# Varying an antibody Fv against a YlxP-like protein

The target was a YlxP-like protein, possibly a single domain of it, with this sequence: MFTGTVVFDLLLPGDSRSLKAKRSYVRPIVAALRRVEVSAAEVGALDLHGRAEIGVAVVAATAAHVREVLDSCERLVATRPEVELLSVRRRLHGADD

The binder was an antibody Fv, which started as: VH: QVQLQESGPGLVKPSETLSLTCTVSGFSLSYKKWHWVRQAPGKGLEWLGVITRKGYTNYNTPFTSRLTISVDTSKNQFSLKLSSVTAADTAVYYCARNFGGEIGHWGQGTLVTVSS VL: EIVLTQSPDFQSVTPKEKVTITCRASQSVDKKLHWYQQKPDQSPKLLIKHASTLLSGIPSRFSGSGSGTDFTLTINSLEAEDAATYYCQQFYSSLMTFGQGTKLEIK

The site centered on the target loop R80, P81, E82 and V83, between a helix carrying E74, R75, A78 and T79 and a strand carrying E84. It also took in target L11, L12, P13 and D15, and the helical S24, Y25 and P28.

Binder residues are marked HC (heavy chain) or LC (light chain) and numbered sequentially along each chain; residues without either mark belong to the target. Each step was compared with the template, the best design up to that point. All structures and binding changes came from a computational model, and none was measured.

## 1. LC L95→P

Substituting LC L95→P in CDR-L3 left predicted binding about the same. Neither leucine nor proline made steady contact with the target. Elsewhere, HC Y31 lost its packing against L86 and HC N98 its hydrogen bond to the P81 backbone, at no evident cost. The starting design remained the template.

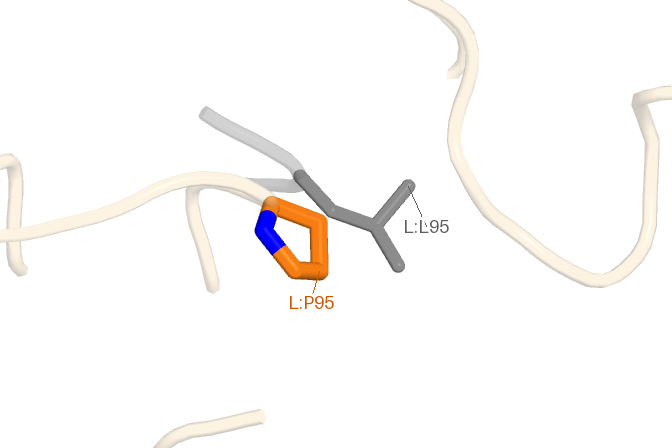
LC L95→P is shown with the old side chain gray and the new one orange; target residues, otherwise blue, are too distant to be drawn. Here and below, any dashes link polar atoms that lie close in one sampled model; the text follows the consensus of the predictions, so the two can differ.

## 2. LC M96→Y

The calculation disfavored LC M96→Y, also in CDR-L3. Tyrosine lay against P81 as methionine had, but the hydrogen bond from HC N98 to that proline's backbone disappeared. A rigid aromatic ring may have fitted this space less easily than a flexible chain. The substitution was dropped.

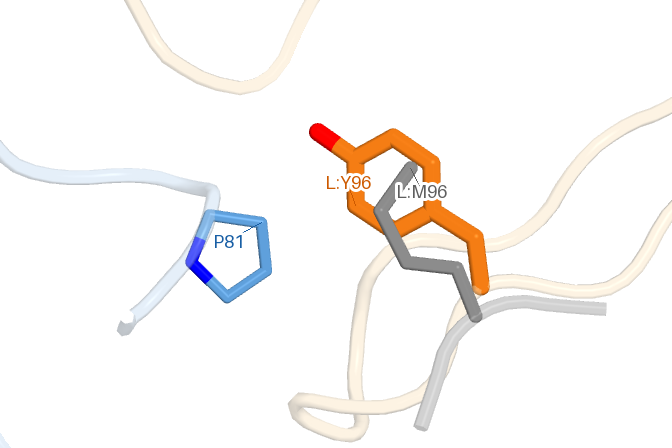
LC M96→Y is shown beside target P81.

## 3. HC Y31→G

HC Y31→G in CDR-H1 made little difference to the calculation. Tyrosine had rested on L86, whereas glycine only grazed E84, and HC K33 lost its salt bridge to E84. The aromatic contact therefore seemed dispensable, but the template stayed as it was.

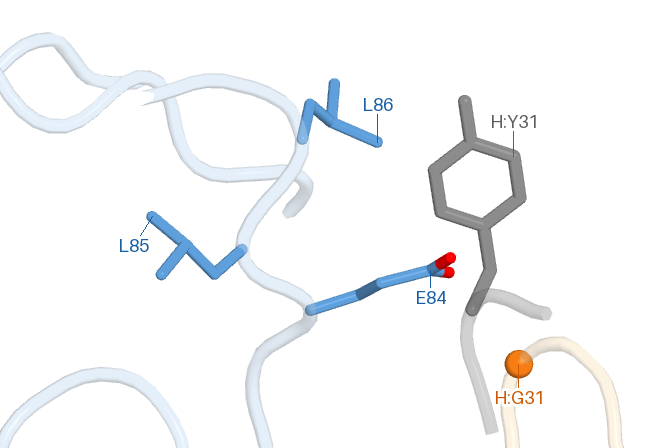
HC Y31→G is shown with target E84, L85 and L86.

## 4. HC Y31→G + LC F91→L

The pair HC Y31→G + LC F91→L was favored by the calculation. In CDR-L3, phenylalanine had packed against E82, while leucine met both P81 and E82. LC H50 switched its hydrogen bond from Y25 to E82. The glycine again gave up L86, and HC K33 lost its P81 packing and E84 salt bridge.

Because HC Y31→G alone had been neutral, the gain pointed to the leucine, at least in this background. Its branched side chain may have settled more readily against the proline ring. Both substitutions entered the template.

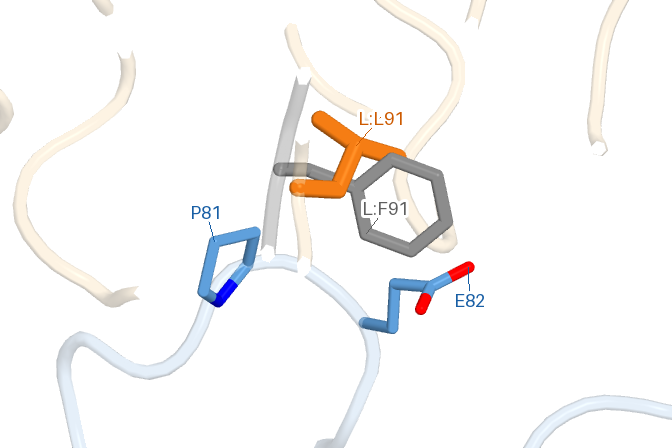
LC F91→L is shown with target P81 and E82.

## 5. HC T57→R

With HC T57→R in CDR-H2, expected binding was essentially unchanged. Threonine and arginine both merely brushed R75 and T79 on the target helix, so the added length and charge found no partner. The template kept threonine.

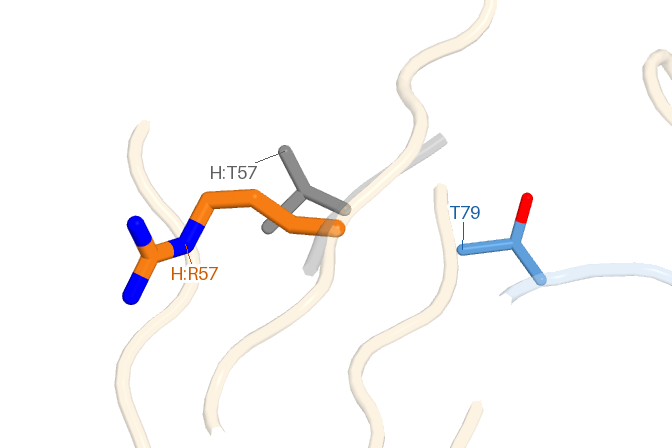
HC T57→R is shown near target T79.

## 6. HC G100→L

HC G100→L in CDR-H3 was expected to give a stronger binder. Glycine had only skimmed P81 and E82, but leucine packed against L11, L12, P13, V83 and E84. Most of these are nonpolar, so covering a hydrophobic patch was a likely source of the gain.

The light chain's contacts shifted too. LC K32 gained a hydrogen bond to S24 and lost a salt bridge to E82, LC H50 picked up D15 packing and a hydrogen bond to Y25, and LC M96 came off P81. This variant became the template.

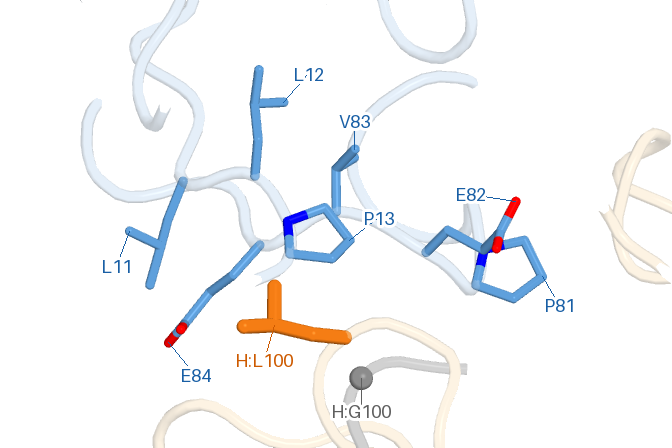
HC G100→L is shown among target L11, L12, P13 and P81 through E84.

## 7. LC L91→F + LC Y92→F

The calculation was indifferent to LC L91→F + LC Y92→F in CDR-L3. LC F91 kept the E82 contact but lost P81. LC Y92 had packed against P28 and hydrogen-bonded through its backbone to R80, whereas LC F92 only glanced off R80 and E82.

Elsewhere, HC Y56 lost A78, but HC F99 met E84, the HC L100 backbone bonded to E84, and LC H50 reached P13. These gains may have offset the losses, so leucine's advantage at LC position 91 could depend on its surroundings. Neither substitution was kept.

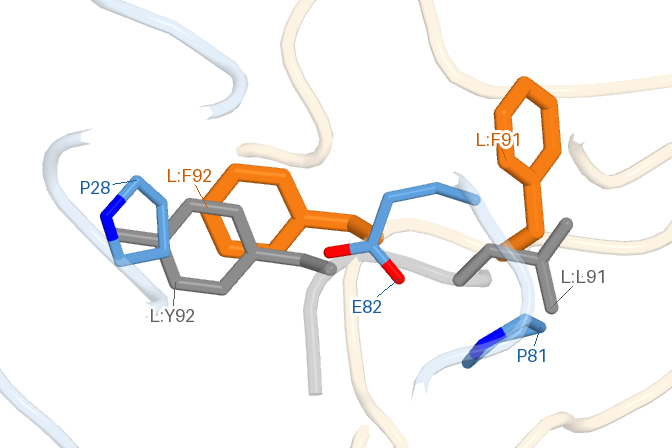
LC L91→F + LC Y92→F is shown with target P28, P81 and E82.

## 8. HC R53→A

The calculation favored HC R53→A in CDR-H2. Neither residue touched the target steadily, so direct contacts did not explain the result. HC F99 gained packing against E84 and HC L100 a backbone hydrogen bond to it, which suggested an indirect effect on CDR-H3, although both had appeared in step 7 without a net benefit. Alanine was carried into the template.

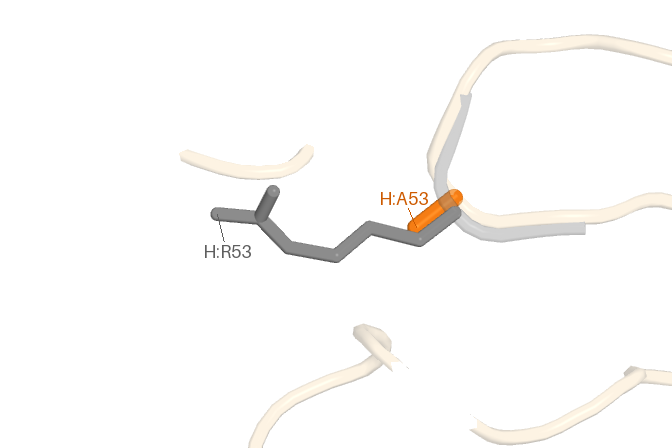
HC R53→A is shown with no target residue near enough to draw.

## 9. HC G31→Q

HC G31→Q was neither favored nor disfavored. Glycine had grazed E84, and glutamine added only a similarly faint touch on L86. Together with step 3, this suggested a tolerant position in CDR-H1. Glycine stayed.

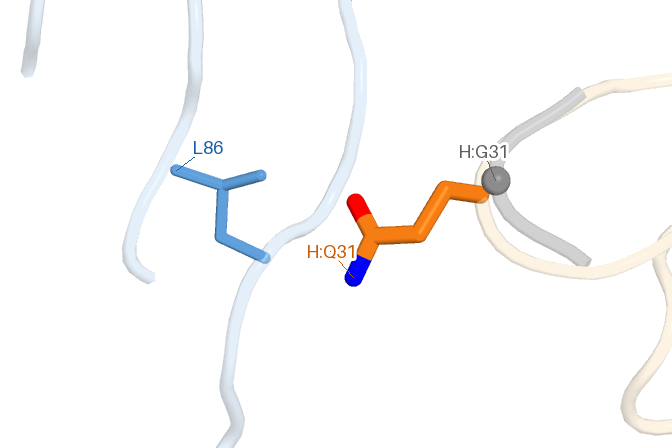
HC G31→Q is shown beside target L86.

## 10. LC S93→R

Predicted binding held roughly level with LC S93→R in CDR-L3. A marginal contact with P81 gave way to a marginal one with R80, while HC N98 gained packing against P81. The arginine formed no salt bridge with the target and was not retained.

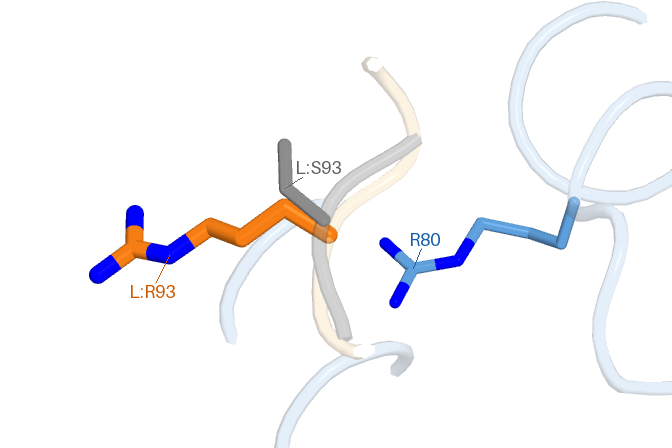
LC S93→R is shown near target R80.

## 11. HC L100→M

A weaker binder was expected from HC L100→M in CDR-H3. Methionine covered the same target residues as leucine, but the backbone hydrogen bond to E84 was lost. So was the packing of HC F99 on E84, HC T52 on A78 and LC H50 on D15, although LC H50 gained a hydrogen bond to E82.

Hydrophobicity alone was apparently insufficient, and the branched, less flexible leucine may have held the loop in a better position. The template kept it.

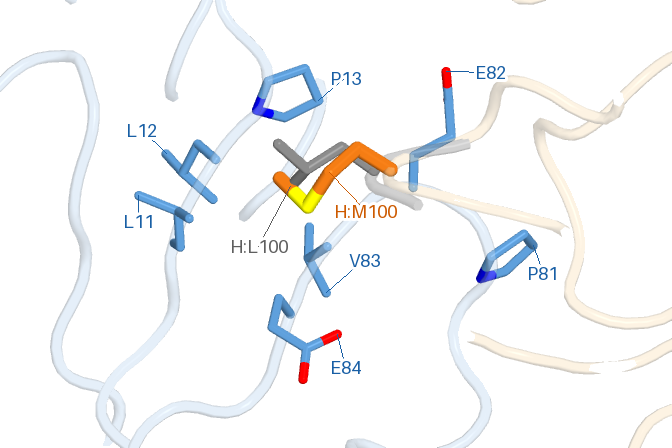
HC L100→M is shown among target L11, L12, P13 and P81 through E84.

## 12. LC S94→R

LC S94→R in CDR-L3 came out about even with the template. Serine had lightly touched R80 and P81, while arginine packed against L76 and R80 and hydrogen-bonded to T79. The cost of ordering and partly desolvating a long, charged side chain may have canceled the value of those contacts. Serine was retained.

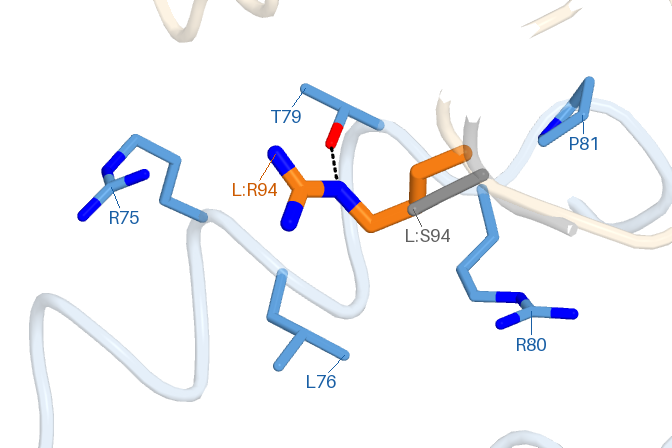
LC S94→R is shown with target R75, L76, T79, R80 and P81.

## 13. HC G101→K

HC G101→K in CDR-H3 was strongly disfavored by the calculation. Glycine had made a backbone-to-backbone hydrogen bond with P81, whereas lysine held no steady target contact. The HC N98 bond to P81, the HC K33 salt bridge to E84 and the HC T52 contact with A78 also vanished, with only a hydrogen bond from LC H50 to E82 gained.

Glycine permits close approach and backbone angles that other residues resist, and either property could have mattered here. The substitution was rejected.

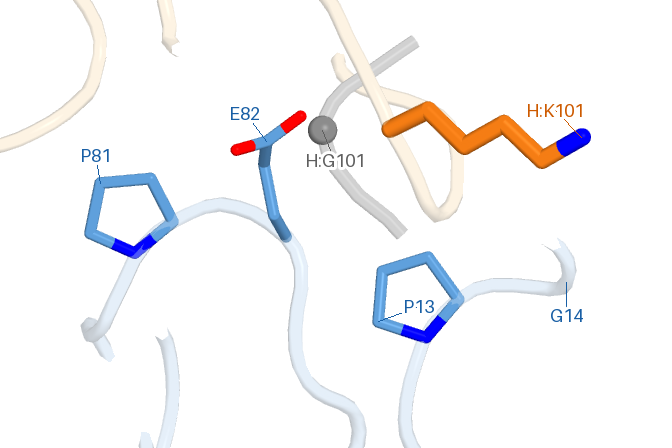
HC G101→K is shown with target P13, G14, P81 and E82.

## 14. HC K33→G

The CDR-H1 variant HC K33→G was expected to be a weaker binder. Lysine had lain along T79, R80 and P81, hydrogen-bonded to the backbones of R80 and V83, and formed a salt bridge with E84. Glycine did none of this. HC F99 also lost its E84 packing and HC L100 its bond to E84, though HC N98 gained packing against P81.

Lysine probably suited this loop because its hydrocarbon stem could pack while its charged tip reached carbonyl oxygens and an acid. It stayed in the template.

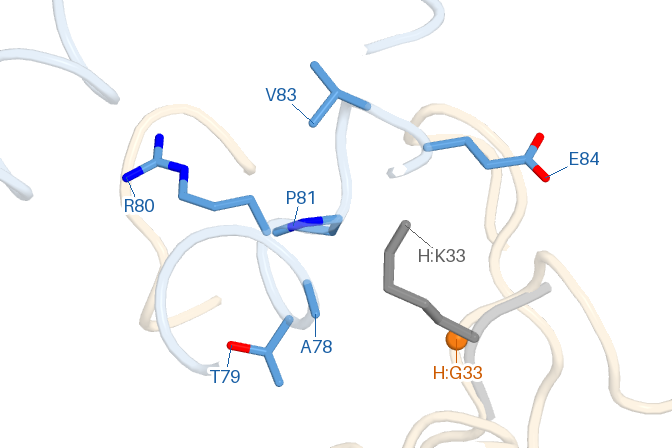
HC K33→G is shown with target A78 through P81, V83 and E84.

## 15. LC K32→S

No clear change in predicted binding followed LC K32→S in CDR-L1. Lysine had hydrogen-bonded to S24 and packed against Y25 and E82. Serine instead bonded to E82, as did LC H34 and LC H50, while LC D30 met S24. One polar network seemed to replace another of similar worth, and the template was unchanged.

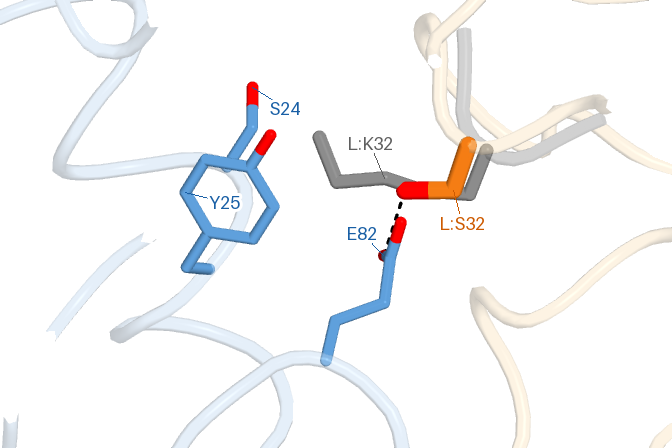
LC K32→S is shown with target S24, Y25 and E82.

## 16. HC N98→I

The calculation disfavored HC N98→I in CDR-H3. Asparagine had hydrogen-bonded to the P81 backbone, whereas isoleucine, whose side chain cannot do so, only brushed P81 and E84. LC H50 lost its bond to Y25, and LC K32 gained one to the S24 backbone.

The missing P81 bond may have contributed, but step 1 had lost it without penalty, so isoleucine's branched, nonpolar shape may also have fitted poorly. Asparagine was kept.

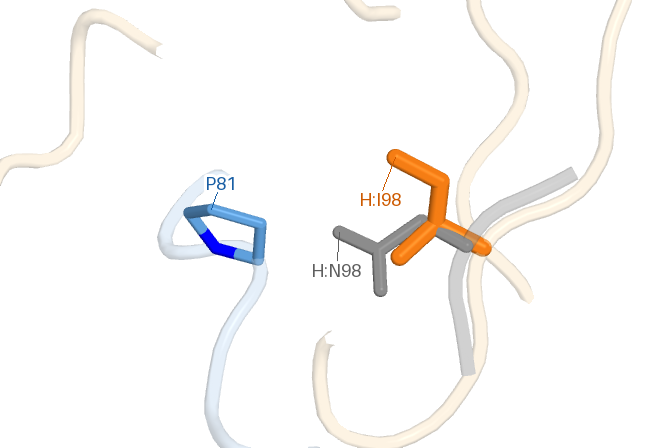
HC N98→I is shown beside target P81.

## The resulting design

The best design was the template from step 8, carrying HC Y31→G + HC R53→A + HC G100→L + LC F91→L. It was expected to be a far stronger binder than the start, and its interface was predicted with confidence.

Its sequence was: VH: QVQLQESGPGLVKPSETLSLTCTVSGFSLSGKKWHWVRQAPGKGLEWLGVITAKGYTNYNTPFTSRLTISVDTSKNQFSLKLSSVTAADTAVYYCARNFLGEIGHWGQGTLVTVSS VL: EIVLTQSPDFQSVTPKEKVTITCRASQSVDKKLHWYQQKPDQSPKLLIKHASTLLSGIPSRFSGSGSGTDFTLTINSLEAEDAATYYCQQLYSSLMTFGQGTKLEIK

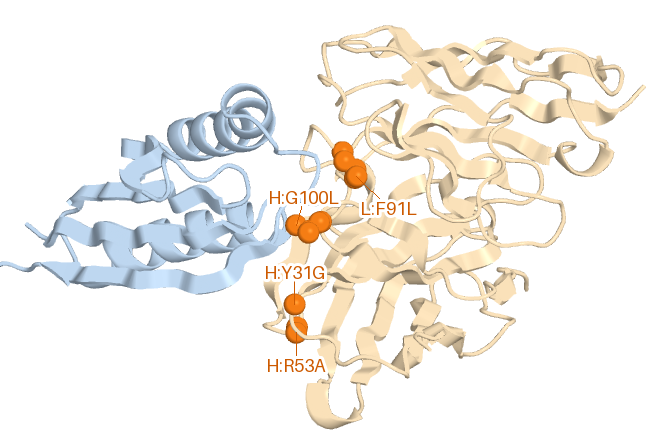
The whole final complex is shown with the target pale blue, the binder pale orange and the side chains that differ from the start as orange spheres.

## What the predictions favored

The predictions favored a close hold on the target from R80 to E84. That meant lysine at HC 33 for the backbone carbonyls and E84, a small polar asparagine at HC 98, and glycine at HC 101 against the P81 backbone. At HC 100, leucine was preferred to both glycine and methionine on the patch around L11, L12, P13 and V83.

Leucine at LC 91, against P81, helped in at least one background, and alanine was preferred to arginine at HC 53, away from direct contact. HC Y56 lay against the target helix and hydrogen-bonded to E74, but its importance was not tested.

The change most clearly to avoid was lysine at HC 101. The calculation also disfavored removing the HC K33 side chain, isoleucine at HC 98 and tyrosine at LC 96. Arginine at HC 57, LC 93 or LC 94 brought no predicted gain, even where it added contacts.